Scientist: The site on this ANTAR domain-containing protein from Arthrobacter mixes greasy helical surface with charged side chains and flexible-looking loops. How does a nanobody cover the hydrocarbon while keeping the polar groups satisfied? Here are the sequences.

Target: MRGSIMETYPFVDAGMWELKYQELLLRFEQERAKVGQLYEALASRDVIGQAKGVLMERHRLDADSAFQLLMLASSRTNLKLHEVARKLVTTGVLVAPEP

Starting nanobody: QVQLVESGGGLVQAEGSLRLSCLVSGDISSFVYLGWYRQAPGKQREFVARILSSGSLEYADSVRGRFTISKDNSKKTLYLQMGSLQPEDTAVYYCRLLGLRDYWGQGTQVTVSS

Predicted starting complex, target first:
Amino acid sequence: MRGSIMETYPFVDAGMWELKYQELLLRFEQERAKVGQLYEALASRDVIGQAKGVLMERHRLDADSAFQLLMLASSRTNLKLHEVARKLVTTGVLVAPEP
Amino acid sequence: QVQLVESGGGLVQAEGSLRLSCLVSGDISSFVYLGWYRQAPGKQREFVARILSSGSLEYADSVRGRFTISKDNSKKTLYLQMGSLQPEDTAVYYCRLLGLRDYWGQGTQVTVSS
């Protein structure tokens, strides 16, 4: 068995290895999607924290009051909270409905 | 929009009392707090007292125990009851509404003579 004679393995045809390979690729893509979703959720929480910091400094608010202001802006404009936060961080403007 | 008009200022002797009023006109449905600030000659504007939308009250240390902030929702009026007034309380007093926009009144003069 050792030396010049190659060891014989149980038969696994080429179609079975191709199926296993495709299965692993699908699992890998699923895990990549999960990781991507987690990073996006973390980024959304981070930008809300940044926006709270801007409002805390601008208006001398505690964190709860700054959050209430972001929630109020979100509610009155029908924008998601992270969208309101991102606009504030990137533009410096807290969105509000037209007067 | 929102407009704020202060009244009730004037000249008062030390240890006296005064009640400031701030009439809020326009939409007051969206605020974070209503408050009073003051600015003495040559000084920066400073916080005096505020009511948060939760109903919680906050006071500057220099006025705690002497001043009382309150509001009457039916009259759309914010009050500052000032007691045990001292000459250092002399200032222009401003009403503020903080919400999606930041509104200030034009101020009312309080002068405390010794």
């Amino acid at each position: 068995m050792r030396g010049s004679i190659m060891e014989t393995y149980p038969f696994v045809d080429a179609g079975m290895w191709e199926l296993k390979y495709q299965e692993l690729l699908l699992r890998f893509e699923q895990e990549r999607a999960k990781v991507g979703q987690l990073y996006e959720a973390l980024a959304s929480r981070d930008v809300i924290g940044q926006a709270k910091g801007v409002l805390m400094e601008r208006h001398r608010l505690d964190a709860d009051s700054a959050f209430q202001l972001l929630m109020l802006a979100s509610s009155r404009t029908n924008l998601k909270l992270h969208e309101v936060a991102r606009k504030l961080v990137t533009t410096g403007v807290l969105v509000a409905p037209e007067p | 929009q929102v407009q704020l008009v202060e009244s009730g200022g004037g000249l008062v002797q030390a240890e006296g009392s005064l009640r400031l009023s701030c009439l809020v006109s326009g939409d007051i449905s969206s605020f974070v707090y209503l408050g009073w600030y003051r600015q003495a000659p040559g000084k920066q504007r400073e916080f005096v007292a505020r009511i948060l939308s939760s109903g919680s009250l906050e006071y500057a240390d220099s006025v705690r125990g002497r001043f009382t902030i309150s509001k009457d929702n039916s009259k759309k009026t914010l009050y500052l009851q000032m007691g045990s007034l001292q000459p250092e309380d002399t200032a222009v007093y401003y009403c503020r509404l903080l919400g999606l926009r930041d509104y200030w009144g034009q101020g009312t003069q309080v002068t405390v003579s010794s």

Colleague: Every structure and outcome we discuss is computed, and none is measured. Numbering runs sequentially along each chain, without an antibody scheme.

In the starting model, the binder's CDR1 lays Ser30 against target Leu72, Val32 against Leu69 and Tyr33 against Leu61. From CDR3, Leu98 rests on target His59 and Leu61, while Leu100 nestles among Leu72, Ala73, Arg76, Ala96 and Pro97. In CDR2, Glu58 lies near the target's like-charged Asp62.

Scientist: Taking that as the working design, does D102Q weaken the interaction?

Colleague: No, the predicted interaction is essentially unaffected. Asp102, in CDR3, only grazes target His59, and the neutral glutamine finds no lasting partner. The acid seems to contribute little here, and we keep the starting design.

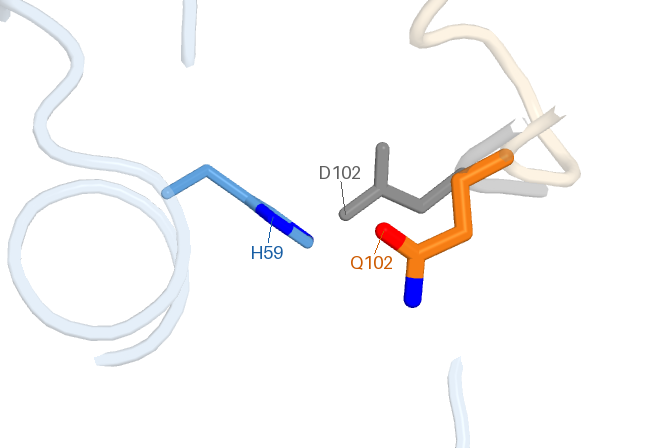
D102Q beside target His59, with the old side chain in gray, the new one in orange and target residues in blue. In every panel, a dashed line is a polar contact in that particular model; a bond that most other predictions lack is treated as absent in the text.

Scientist: Should we consider the F31Y mutant a downgrade?

Colleague: No, it is predicted to be a lateral move. Phe31 in CDR1 has no steady contact with the target. Tyrosine adds a hydroxyl and just brushes target Leu72, probably too lightly to matter. Phe31 stays.

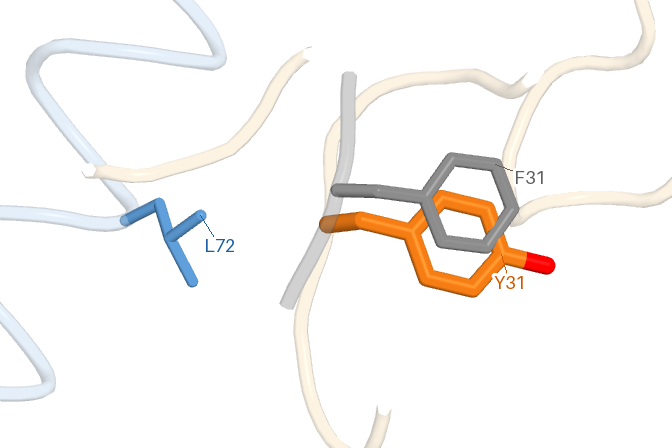
F31Y shown with target Leu72.

Scientist: Up, down or flat: binding after D102P?

Colleague: Flat, by prediction. Proline gives up the faint touch on target His59, as glutamine does. It also restricts the backbone, so tolerance of both suggests that this position is undemanding. We retain Asp102.

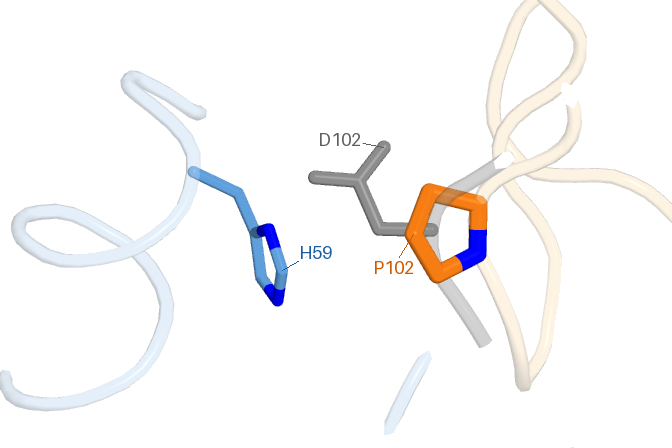
D102P shown with target His59.

Scientist: Does S30H improve binding?

Colleague: No, modelled binding is neither better nor worse. Ser30 in CDR1 lies against target Leu72, whereas the larger histidine leans on Arg76. One contact apparently substitutes for the other, and the change is not kept.

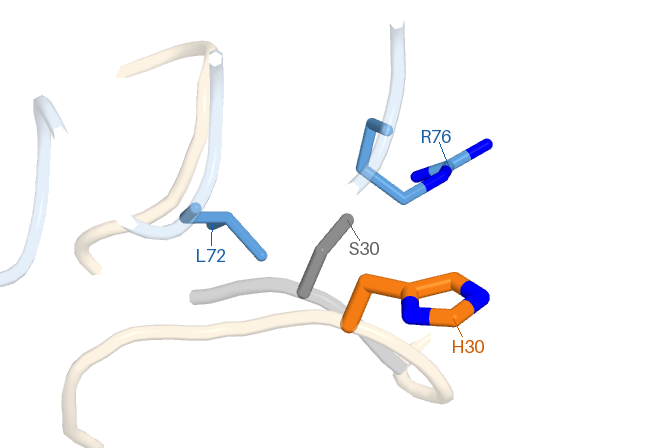
S30H shown with target Leu72 and Arg76.

Scientist: Does L100F weaken the interaction?

Colleague: Yes, it is predicted to weaken it. Leu100 fits between the target's helix, at Leu72, Ala73 and Arg76, and its terminal loop, at Ala96 and Pro97. With phenylalanine the binder has no reliable placement, so I cannot describe new contacts. A broad, rigid ring may be the wrong shape for a hollow that accommodates leucine.

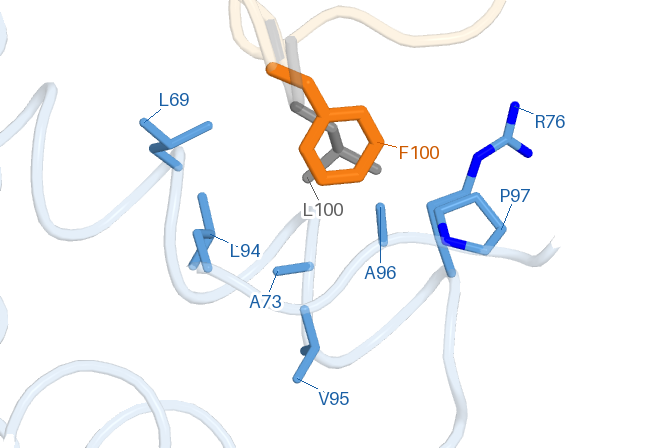
L100F among target residues including Ala73, Arg76, Ala96 and Pro97.

Scientist: Is L100M a downgrade from the working design?

Colleague: Yes, a predicted downgrade, again with an uncertain pose. Methionine is hydrophobic and close to leucine in volume, so excess bulk cannot explain both mutants. I infer that this hollow prefers leucine's compact, branched shape to either a ring or a flexible chain. Leu100 remains.

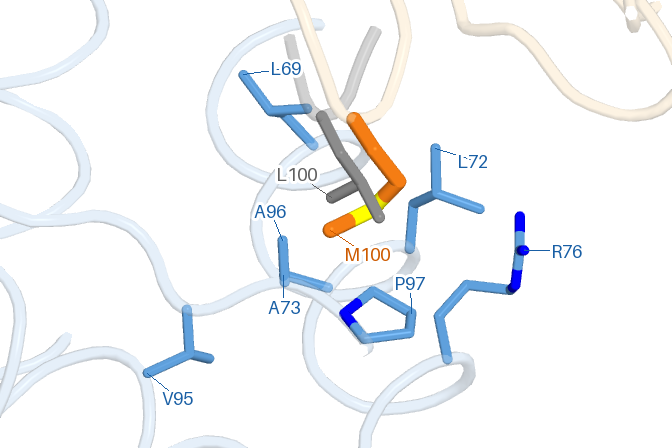
L100M among target residues including Leu72, Ala73, Arg76 and Ala96.

Scientist: Does binding go up, go down or stay flat after L52P?

Colleague: It is expected to stay flat. Leu52 in CDR2 skims target Ser65, and proline loses that touch. Elsewhere, the binder's Asp102 gains a hydrogen bond to target His59. Those differences may offset each other, or both may be minor. The working design is unchanged.

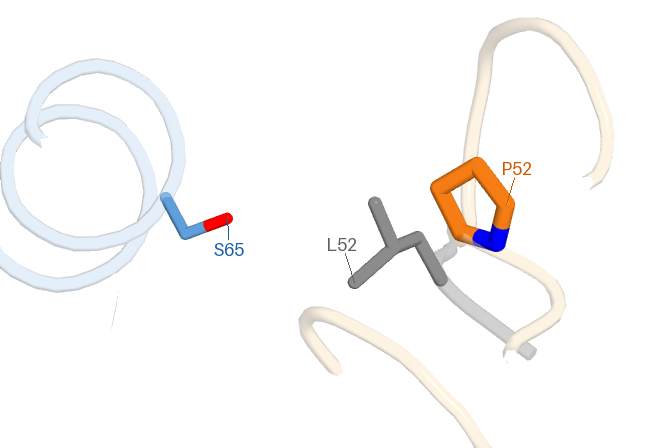
L52P shown with target Ser65.

Scientist: Does the V32Y mutant represent an improvement?

Colleague: No, the prediction is a regression. Val32 in CDR1 sits against target Leu69, a natural pairing of aliphatic side chains. With tyrosine, no dependable pose emerges. Its long ring and polar tip may not fit where CDR1 approaches the helix, so we keep valine.

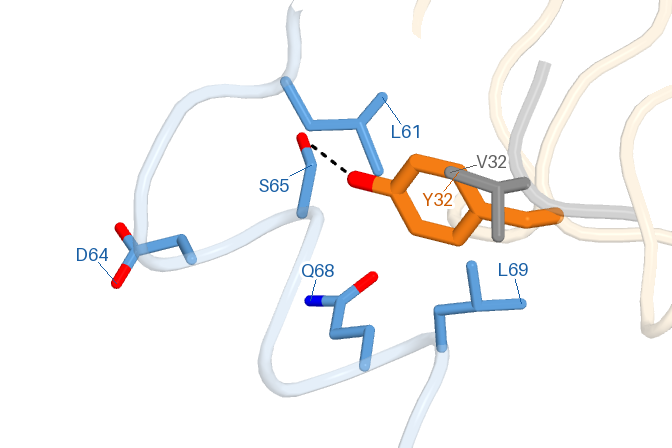
V32Y with target Leu61, Asp64, Ser65, Gln68 and Leu69.

Scientist: Does G99N weaken the interaction?

Colleague: No, the computed interaction is about the same. Gly99 in CDR3 lightly touches target Leu69, and asparagine brushes both Leu69 and Leu72. There seems to be room for a side chain, but a polar amide has little to offer leucines. Glycine stays.

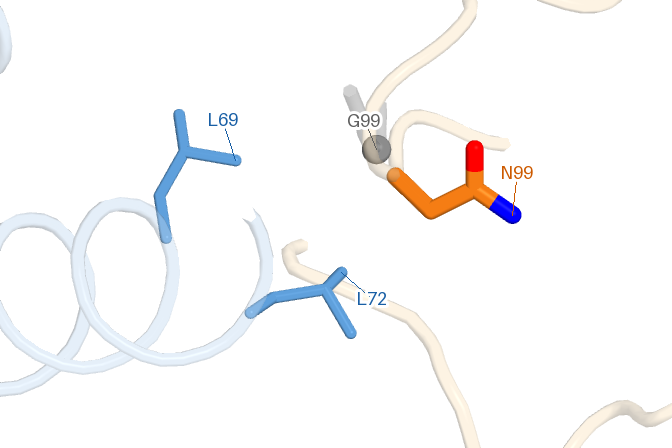
G99N shown with target Leu69 and Leu72.

Scientist: Should the S56R mutant count as a downgrade?

Colleague: No, it is a predicted upgrade. Ser56 in CDR2 makes no steady contact, but arginine reaches target Asp62 and forms a salt bridge. Its long side chain delivers a positive charge to an acid that already has the binder's Glu58 nearby, so it may also ease that repulsion. S56R joins the working design.

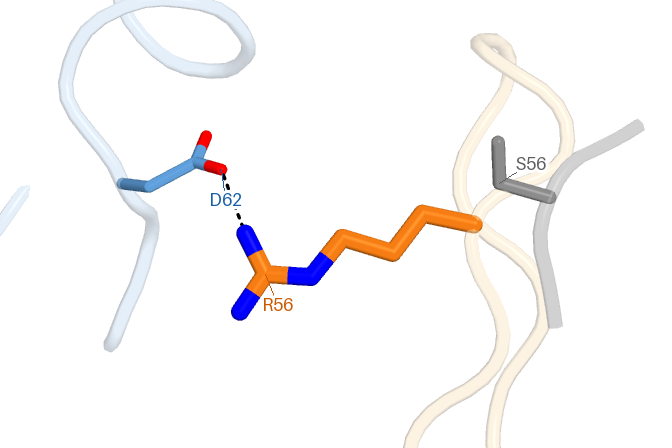
S56R shown with target Asp62.

Scientist: With Arg56 in place, is binding up, down or flat after V32Y?

Colleague: Sharply down, in the prediction. In this background Val32 contacts target Leu61 as well as Leu69, and tyrosine again leaves the binder without a trustworthy pose. The salt bridge does not rescue it, which supports the idea of a poor local fit.

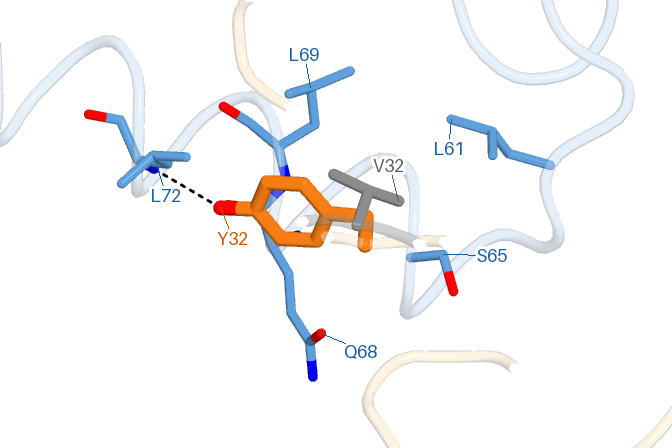
V32Y in the Arg56 background, with target Leu61, Ser65, Gln68, Leu69 and Leu72.

Scientist: Does D27R improve on the working design?

Colleague: No, it is modelled as a regression. In the working design, Asp27 of CDR1 forms a salt bridge with target Arg76. Arginine loses the bridge and finds no regular partner, and a positive charge is presumably unwelcome near Arg76. The binder's Leu100 picks up contact with target Pro97, but that apparently does not compensate. Asp27 stays.

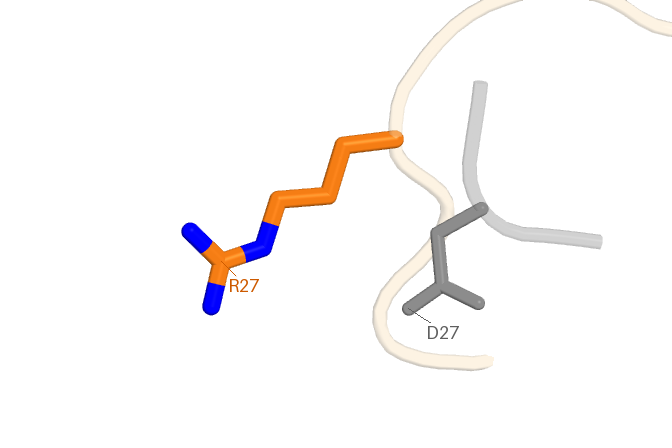
D27R with the old binder laid onto the new pose, where no target residue is close enough to be drawn.

Scientist: R101K keeps the charge. Does it weaken the interaction?

Colleague: Yes, the predicted interaction weakens. Arg101 in CDR3 hydrogen-bonds to the backbone of target Pro97 and lies against Pro99. Lysine maintains neither contact, and the binder's Val32 also loses touch with target Leu61. Charge alone seems insufficient: arginine's flat guanidinium can donate hydrogen bonds while presenting a face for packing, which lysine's amino tip does not reproduce. We keep arginine.

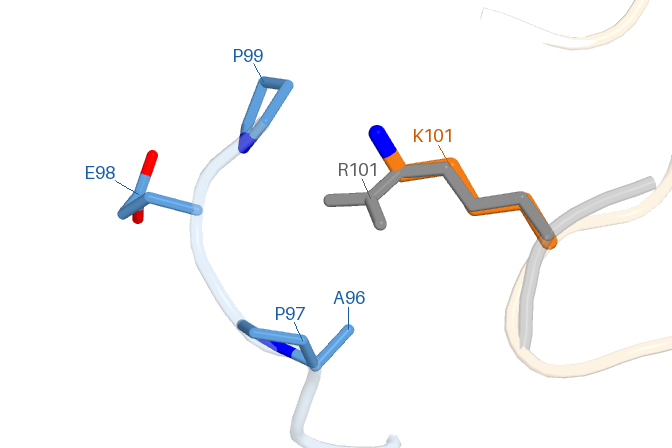
R101K beside target Ala96, Pro97, Glu98 and Pro99.

Scientist: Is L100M a downgrade now that the working design carries Arg56?

Colleague: Yes, and a large one by prediction. Leu100 here contacts target Leu72, Ala73, Arg76 and Ala96, while the methionine mutant cannot be placed with confidence. The preference for leucine holds in both backgrounds, consistent with a need for its particular shape.

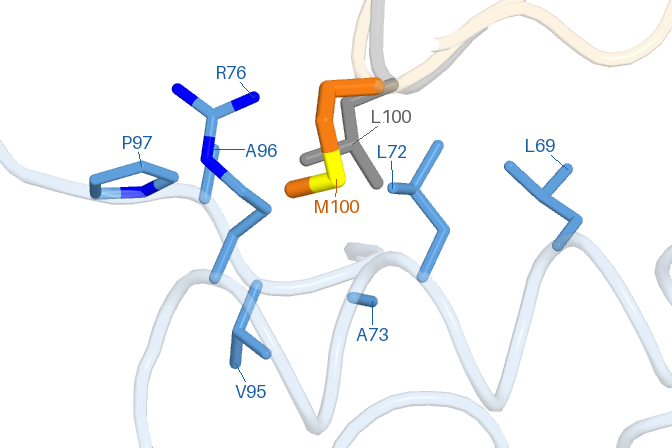
L100M in the Arg56 background, among target residues including Leu72, Ala73, Arg76 and Ala96.

Scientist: Up, down or flat after R56E?

Colleague: Predicted binding goes down. The change removes the salt bridge to target Asp62, and the mutant's pose is uncertain. In the earlier arrangement, glutamate would put another acid near Asp62. Arginine fares better than both serine and glutamate, which points to charge complementarity, and it stays.

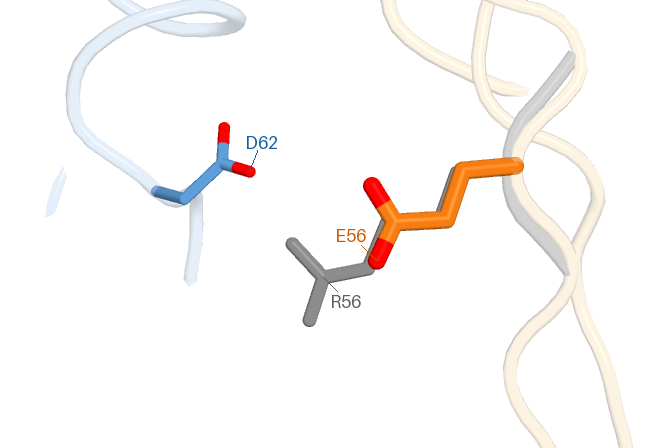
R56E laid onto the earlier design's pose, shown with target Asp62.

Scientist: Does the V32I mutant bind better?

Colleague: Yes, the models show an improvement. Isoleucine preserves valine's contacts with target Leu61 and Leu69 and extends to Gln68. It keeps the branch next to the backbone and adds a single carbon, plausibly filling spare room that is too small for tyrosine. V32I joins S56R in the working design.

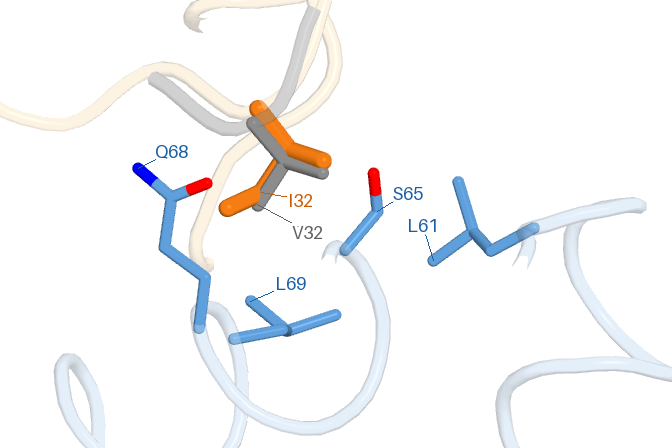
V32I with target Leu61, Ser65, Gln68 and Leu69.

Scientist: Does Y33F weaken the interaction?

Colleague: No, it is predicted to tighten. Both rings at this CDR1 position rest on target Leu61, so that contact does not explain the difference. Elsewhere, the binder's Arg96 gains a hydrogen bond to target His59. Removing the hydroxyl may let neighboring side chains settle, or spare the cost of burying a polar group, but either is an inference. Y33F is carried forward.

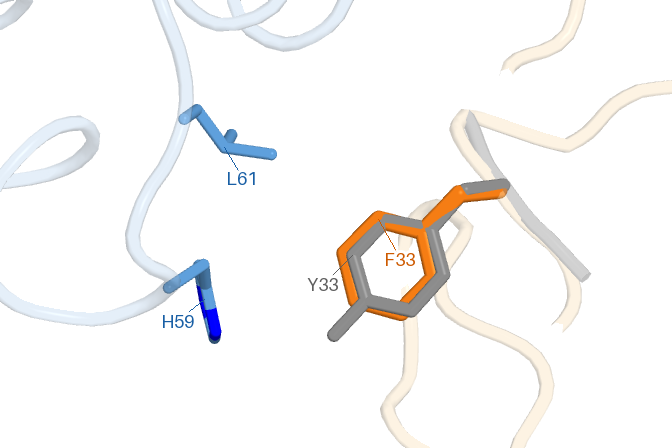
Y33F shown with target His59 and Leu61.

Scientist: Which design comes out best overall?

Colleague: The one with V32I/Y33F/S56R. It is predicted to bind far better than the starting nanobody, although confidence in its modelled interface is only moderate.

Final nanobody: QVQLVESGGGLVQAEGSLRLSCLVSGDISSFIFLGWYRQAPGKQREFVARILSSGRLEYADSVRGRFTISKDNSKKTLYLQMGSLQPEDTAVYYCRLLGLRDYWGQGTQVTVSS

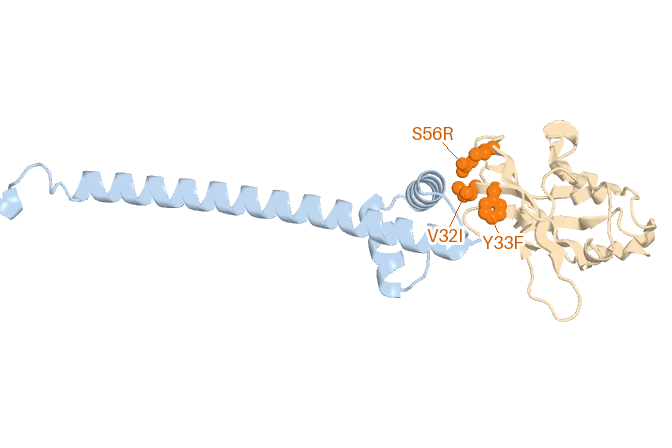
The whole final complex, with the target in pale blue, the binder in pale orange and the side chains that differ from the start as orange spheres.

Scientist: What does this target want from a binder?

Colleague: The predictions favor a closely fitted hydrophobic center. On the binder, that means leucine at 100 against target Leu72, Ala73, Arg76 and Ala96, isoleucine at 32 against Leu61, Gln68 and Leu69, and phenylalanine at 33 on Leu61. Leu98 also covers target His59 and Leu61, though no mutant tests it.

Around that center they favor specific polar partners: binder Arg56 for target Asp62, and binder Arg101 for the loop at Pro97 and Pro99. Aspartate is preferred to arginine at 27, although its bridge to Arg76 is not among the final model's main contacts. There, binder Ser29 and Ser30 hydrogen-bond to target Arg76, Arg50 to the backbone of Arg60, Ser53 to Gln68 and Arg96 to His59.

The changes tried at binder positions 30, 31, 52, 99 and 102 make little predicted difference. The predictions argue against tyrosine at 32, phenylalanine or methionine at 100, lysine at 101, and charges at 27 or 56 that match the target's nearby charge.